The target is the phosphocarrier protein NPr from Alphaproteobacteria.

Target sequence: MQDTYSERFEIINEKGLHARAAAKLVETVERYDATAEIFKDGLQACGNSIMGLLMLAASRGTFIDVNTNGNQAKDLSEAIGVLIAARFGEDF

Starting nanobody, numbered sequentially along the chain: DVQLVESGGGLVQPGGSLRLSCAASGFTINDYNMSWFRQAPGKEREFIGAILRNGDSTYYADSEKGRFTISRDNSKNTLYLQMNSLRPEDTAVYYCAAARRGFVEKEEFYQYWGQGTLVTVSS

The predicted pose of the binder on its target:
């Protein structure tokens, strides 16, 4: 059975998807039996590529689309949502 | 007043081709995952494929790979299904559907549905 899960998230931390936030996102993705593709404004990045994620330039107030695939596709999507809602662990 | 309206169904011979359209109003299809499902007489509705709101990602049921192509035209707010090499077992009512999130092949995540268009494949 093929499991693909799709969701859109708003970036809410002040610095957006900068180097430290991207590193935390990659770390989260790598803990699951699933992969992630992340999209913004026609740009695409693999969820395990810090440089790819940085190129999205996802600033506060913008949206990213996240497609997860694999045995834990929904679990990974939820974990990404939790991480974003927690501002990637940043105070602002 | 959200509405999805399928069209383009009809009678076609085995081996033929048909293109279905799904015109959306009341929302912008680029903001939604858009999918095609079908229901043959006496069977459960089954997933055909989806095109995700990021514009480029398509996802097809394994049984439909290679014969069907999903596309959309954001300027016309319209979803398409190109069906080739049609067989009698493709006879079904075809539905388009829209969802904001969730498993792309599971119908319970789809918020909006069209009324369907009948495709009959018969000699």
């Amino acid at each position: 059975m093929q499991d693909t899960y799709s969701e859109r998230f708003e970036i809410i931390n002040e610095k957006g998807l900068h180097a430290r936030a991207a590193a935390k996102l990659v770390e989260t993705v790598e803990r699951y039996d699933a992969t992630a593709e992340i999209f913004k404004d026609g740009l695409q990045a693999c969820g395990n590529s810090i440089m790819g994620l940085l190129m999205l330039a996802a600033s506060r107030g913008t949206f990213i689309d996240v497609n997860t695939n694999g045995n834990q596709a929904k679990d990974l999507s939820e974990a990404i949502g939790v991480l974003i809602a927690a501002r990637f662990g940043e105070d602002f | 007043d959200v509405q999805l309206v399928e069209s383009g169904g009809g009678l076609v011979q085995p081996g033929g081709s048909l293109r279905l359209s799904c015109a959306a109003s009341g929302f912008t299809i680029n903001d939604y995952n858009m999918s095609w499902f079908r229901q043959a007489p006496g069977k459960e509705r089954e997933f055909i494929g989806a095109i995700l709101r990021n514009g480029d990602s398509t996802y097809y049921a394994d049984s439909e790979k290679g014969r069907f192509t999903i596309s959309r035209d954001n300027s016309k707010n319209t979803l398409y299904l190109q069906m080739n090499s049609l067989r009698p077992e493709d006879t079904a009512v075809y539905y388009c559907a829209a969802a904001r999130r969730g498993f792309v092949e599971k119908e319970e995540f789809y918020q909006y549905w069209g009324q369907g268009t009948l495709v009959t494949v018969s000699s």

Every structure and binding outcome here is a computed prediction, and none has been measured in the lab.

## Design 1: L52Y

Problem: Should L52Y be avoided?

Solution: Yes, predicted binding drops sharply. Leu52, in the binder's CDR2 loop, rests against target Asn67. With tyrosine there, the nanobody has no reliably modelled position on the target. The larger ring may be hard to accommodate.

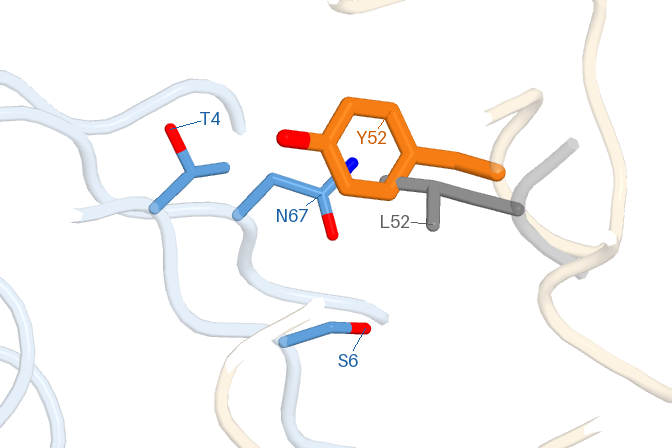
L52Y near target Thr4, Ser6 and Asn67, with the old side chain in gray, the new one in orange and target residues in blue. In every panel, a dashed line is a polar contact in that particular model; some don't hold up in repeat predictions, and the text doesn't count them.

## Design 2: F103P

Problem: Is F103P worth making in the binder?

Solution: Probably not; binding is predicted to fall steeply. Phe103 in CDR3 lies against target Asp3, Tyr5 and Lys74, and the proline variant yields no convincing complex. Proline removes a broad aromatic surface and may also distort the neighboring backbone, which hydrogen-bonds to a target strand.

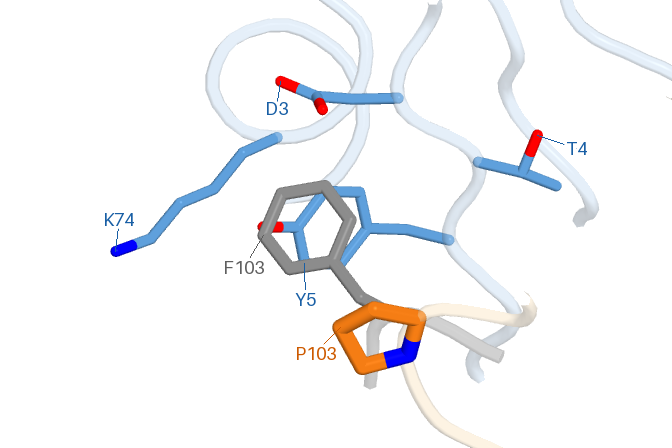
F103P beside target Asp3, Thr4, Tyr5 and Lys74.

## Design 3: N33I

Problem: Is N33I harmful or helpful?

Solution: Helpful, according to the prediction. Asn33 in CDR1 hydrogen-bonds to target Ser6, whereas isoleucine packs against it. Elsewhere, binder Arg53 gains a hydrogen bond to that serine, and binder Asp31 and Lys106 form salt bridges with target Arg8 and Asp3, respectively. The benefit may come partly from these wider adjustments. N33I enters the working design.

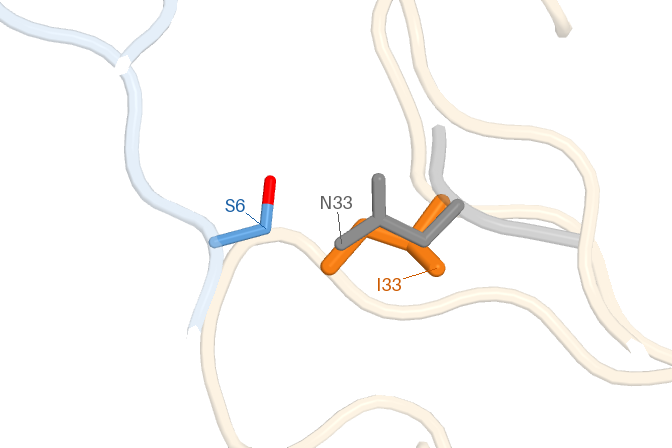
N33I next to target Ser6.

## Design 4: I33H

Problem: Is the target expected to be bound less tightly after I33H?

Solution: Yes, much less tightly in the prediction. Binder Ile33 sits against target Ser6, but histidine leaves the binding arrangement uncertain. Its ring may fit poorly in a space that accepts both asparagine and isoleucine.

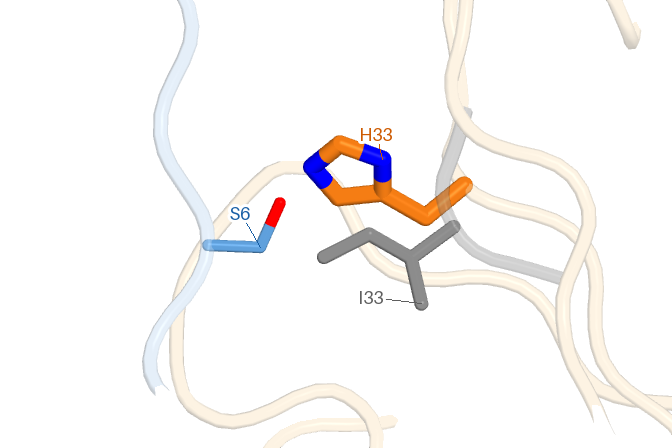
I33H next to target Ser6.

## Design 5: N54Y

Problem: Should we steer clear of N54Y?

Solution: Yes, modelled binding drops. Asn54 in CDR2 touches target Phe39. Tyrosine instead lies against target Arg8 and Asp65 and hydrogen-bonds to the arginine, while binder Val104 picks up packing against target Thr4. These new contacts look favorable and do not explain the decline.

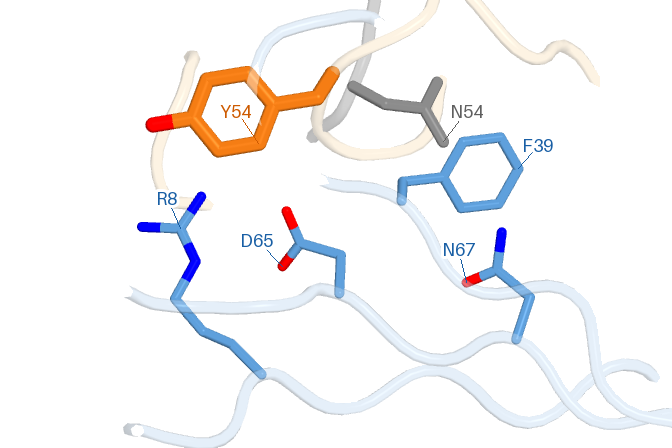
N54Y among target Arg8, Phe39, Asp65 and Asn67.

## Design 6: R53H

Problem: What about R53H for the binder: is it worth it?

Solution: Probably, yes. A gain in binding is predicted. Arg53 in CDR2 forms a salt bridge with target Asp65 but sits close to the positive charge of target Arg8. Histidine gives up the bridge, keeps the hydrogen bond to target Ser6 and the packing against Glu7, Arg8 and Asp65, and now nestles against Ser6 too. Being mostly neutral, it may ease the repulsion.

Binder Val104 also gains packing against target Thr4, while binder Asn54 loses its packing against target Phe39. The working design now carries N33I and R53H.

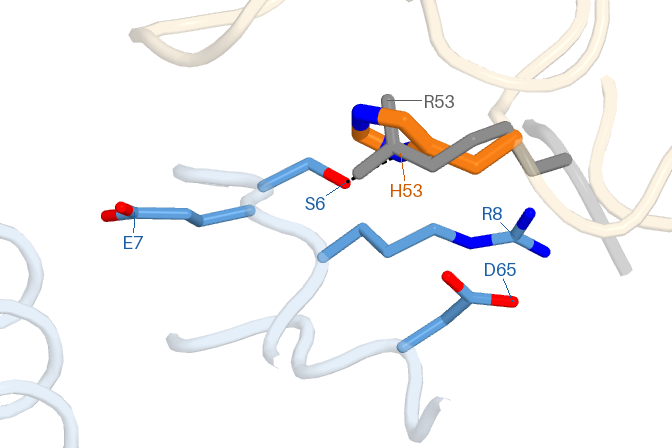
R53H with target Ser6, Glu7, Arg8 and Asp65.

## Design 7: V104H

Problem: Does V104H hurt or help?

Solution: It is predicted to hurt badly. Val104 in CDR3 leans on target Thr4, and their backbones share a hydrogen bond. With histidine, no dependable complex emerges. Valine favors an extended backbone, so it plausibly supports this pairing better than a bulkier polar ring does.

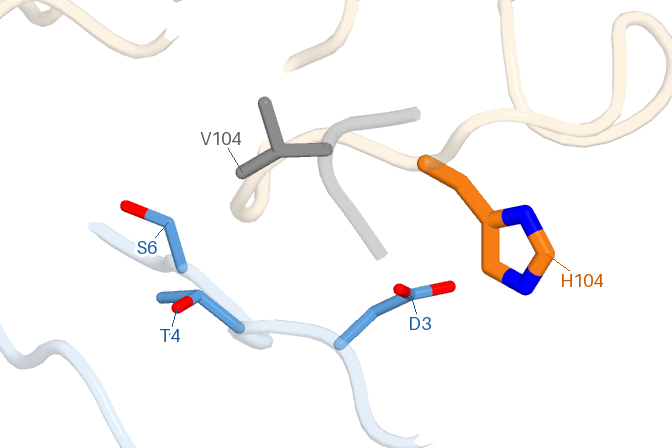
V104H laid onto the earlier design's pose, with target Asp3, Thr4 and Ser6.

## Design 8: G102T

Problem: Will the modelled hold on the target loosen after G102T?

Solution: Yes, predicted binding is far weaker. Gly102 in CDR3 makes a backbone-to-backbone hydrogen bond with target Ser6. Threonine keeps it, but the salt bridge between binder Asp31 and target Arg8 disappears. That may not account for so large a fall, and a side chain here could also crowd or strain the loop.

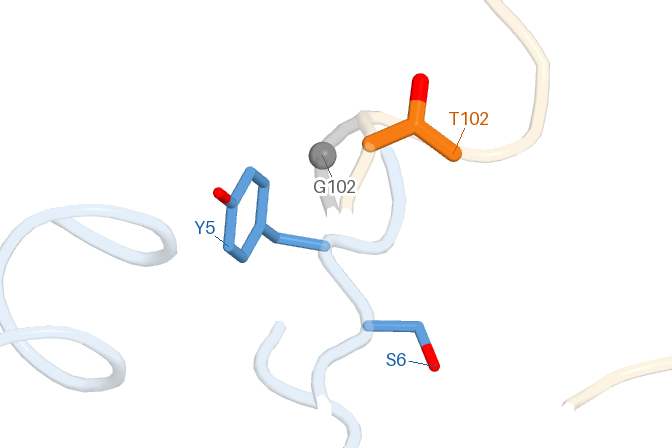
G102T beside target Tyr5 and Ser6.

## Design 9: F109L

Problem: Is F109L a substitution to avoid?

Solution: Yes, computed binding falls a long way. In the working design, Phe109 of CDR3 presses against target Lys74, whereas leucine makes no consistent contact with the target. The ring probably supplies reach and a flat surface that leucine lacks, although both are hydrophobic.

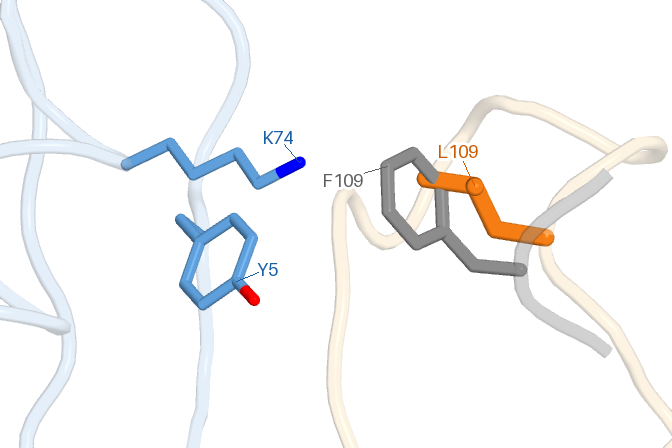
F109L near target Tyr5 and Lys74.

## Design 10: N54F

Problem: Would N54F be worthwhile?

Solution: Probably not; binding is predicted to fall. Binder Asn54 now only grazes target Arg8, Phe39 and Asp65. Phenylalanine packs against target Arg8, Lys40 and Asp65 and adds a backbone hydrogen bond to Asp65. As with tyrosine, closer contact brings no benefit, suggesting that a ring here has a cost the contacts do not reveal.

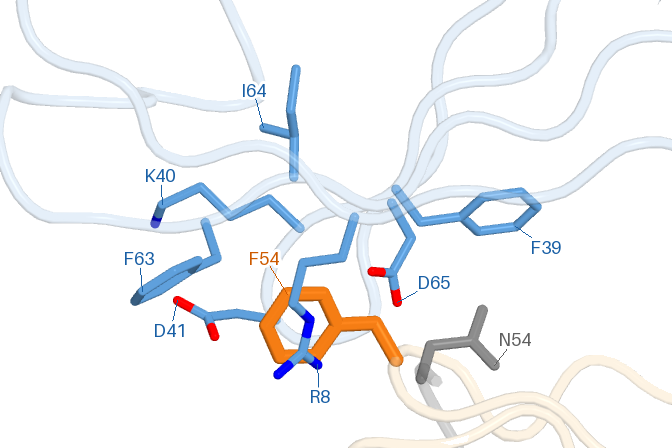
N54F amid target residues including Arg8, Phe39, Lys40 and Asp65.

## Design 11: G102Q

Problem: Is G102Q harmful or helpful?

Solution: Very harmful, the prediction suggests. Binder Gly102 pairs with the backbone of target Ser6, and the glutamine variant cannot be placed on the target with confidence. Since branched threonine and flexible glutamine both fare poorly, this position probably needs glycine's small size or backbone freedom.

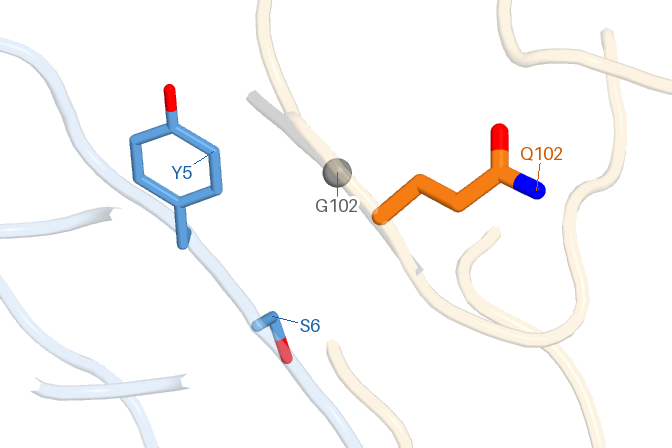
G102Q beside target Tyr5 and Ser6.

## Design 12: L52Y in a new context

Problem: With Ile33 and His53 in the binder, is the target expected to be bound less tightly after L52Y?

Solution: Yes, looser binding is predicted. Binder Leu52 only brushes target Ser6 and Asn67. Tyrosine packs against target Ser6 and Asp65 and hydrogen-bonds to Arg8 and Asp65, but the nanobody shifts. Binder Ile33 loses its packing against target Ser6, and binder Val104 loses both its packing and its backbone bond with target Thr4. Making room for the ring seems to cost more than it returns.

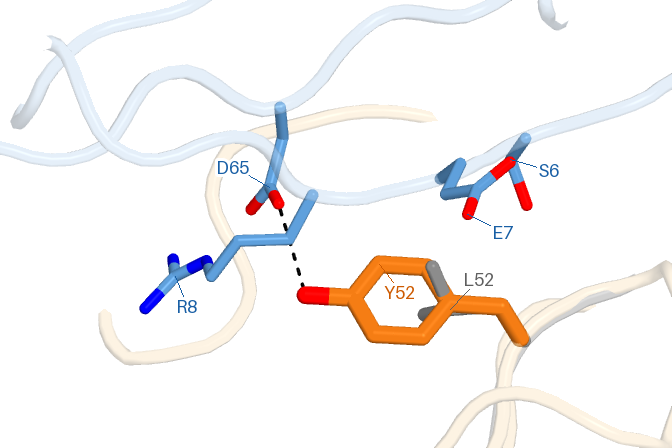
L52Y with the old binder laid onto the new pose, showing target Ser6, Glu7, Arg8 and Asp65.

## Design 13: H53K

Problem: Should H53K be avoided?

Solution: Yes, binding is expected to drop. Binder His53 hydrogen-bonds to target Ser6 and fits against Ser6, Glu7, Arg8 and Asp65. Lysine loses the bond and makes only glancing contact with the last three. It seems to bring back a positive charge without arginine's salt bridge or histidine's packing.

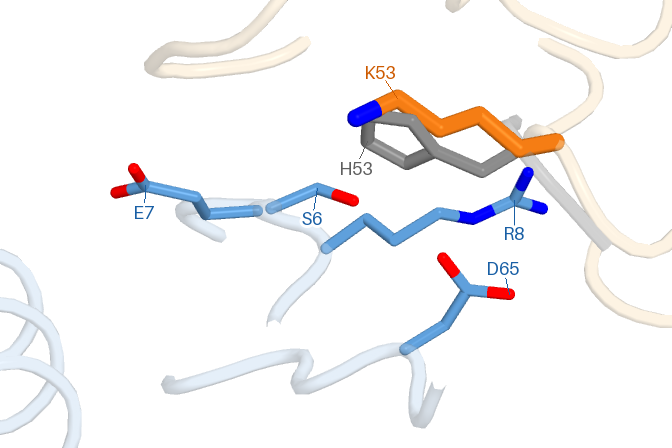
H53K with target Ser6, Glu7, Arg8 and Asp65.

## Design 14: N30D, R101P and F103P

Problem: Are N30D, R101P and F103P worth making together?

Solution: Probably not; a large loss of binding is predicted. In the working design, Asn30 of CDR1 has a backbone hydrogen bond to target Arg8, and Arg101 of CDR3 forms a salt bridge with target Glu7. Binder Phe103 covers target Asp3, Thr4, Tyr5 and Lys74. The variant has no trustworthy modelled complex. F103P was damaging alone and could be enough, but the effects of the three cannot be separated here.

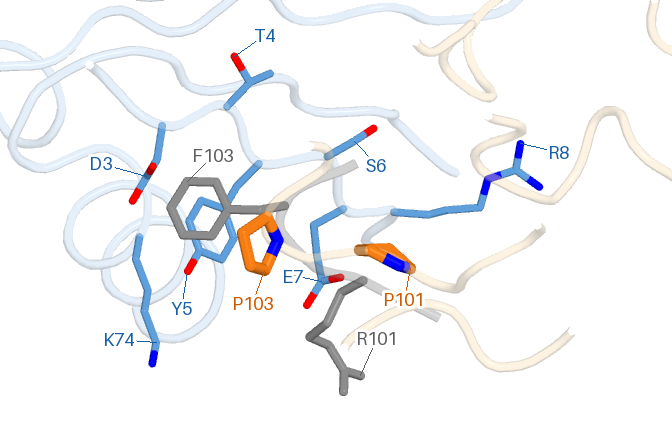
F103P and R101P along target Asp3 through Arg8, with Lys74.

## Design 15: R101K

Problem: Does R101K do harm or good?

Solution: Neither, apparently: predicted binding is about the same. At binder position 101, lysine reproduces arginine's packing and salt bridge with target Glu7. A long, positive side chain seems to be what matters. The working design keeps Arg101.

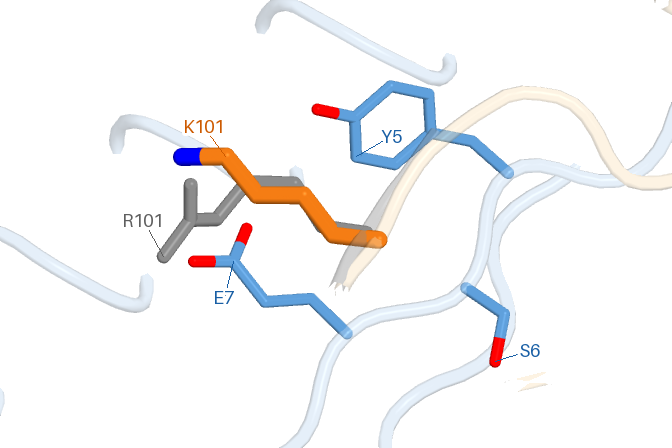
R101K near target Tyr5, Ser6 and Glu7.

## Design 16: I33N, H53R and E105R

Problem: Is the target expected to be bound less tightly after I33N, H53R and E105R together?

Solution: No, it is predicted to be bound more tightly. Two substitutions restore starting residues. Binder Asn33 trades isoleucine's packing for a hydrogen bond to target Ser6. Binder Arg53 gives up histidine's bond to that serine and some packing, regains the salt bridge with target Asp65, and again lies against the like-charged Arg8. Binder Asp31 loses its bridge to target Arg8.

In CDR3, Glu105 held a negative charge against target Asp3. Arginine keeps the packing, removes that clash of charges and adds a backbone hydrogen bond to Asp3. This comparison alone cannot divide the credit, and all three substitutions enter the working design.

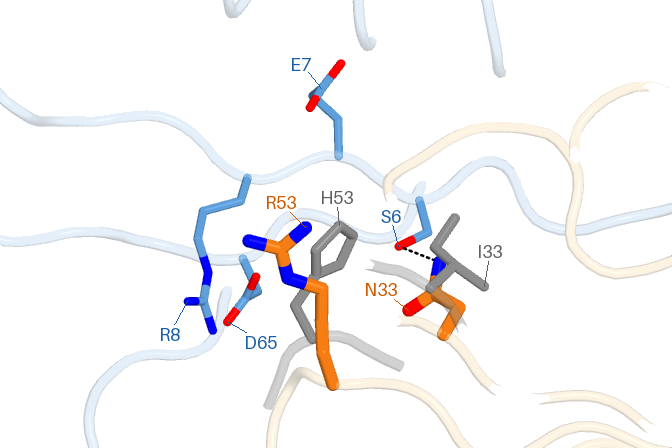
H53R and I33N with target Ser6, Glu7, Arg8 and Asp65.

## The best-ranked design

Design 16 ranks highest overall: DVQLVESGGGLVQPGGSLRLSCAASGFTINDYNMSWFRQAPGKEREFIGAILRNGDSTYYADSEKGRFTISRDNSKNTLYLQMNSLRPEDTAVYYCAAARRGFVRKEEFYQYWGQGTLVTVSS

With positions 33 and 53 restored, it differs from the starting nanobody only by E105R. Its interface is modelled with confidence, and its predicted binding is far better than the start's. That comparison does isolate E105R, and relief of the repulsion with target Asp3 is a likely reason for the gain.

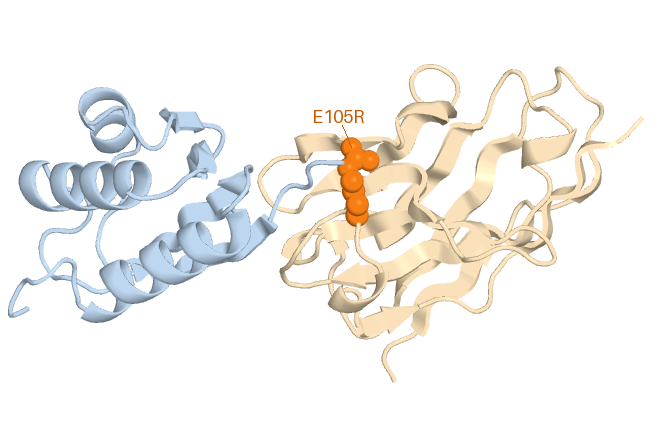
The whole complex, with the target in pale blue, the binder in pale orange and the side chain changed from the start, E105R, as orange spheres.

## What NPr wants from a binder

The predictions favor a CDR3 that pairs its backbone with target Thr4 and Ser6, using valine at binder position 104 and glycine at 102. They favor phenylalanine at binder positions 103 and 109, near target Tyr5 and Lys74. Positive side chains suit the target's nearby acids: arginine or lysine at binder position 101 for Glu7, and arginine at 105 for Asp3.

In the other binder loops, position 33 accepts asparagine or isoleucine against target Ser6, and position 53 accepts arginine or histidine near target Arg8 and Asp65. Isoleucine and histidine each improve predicted binding while the binder has Glu105, but neither is tested alongside Arg105.

In the binder, the predictions argue against a negative charge at 105, added bulk at 102, proline at 103, leucine at 109, histidine at 33 or 104, and lysine at 53. They also favor keeping Leu52 and Asn54 over the aromatic replacements tried, even where those rings touch more of the target.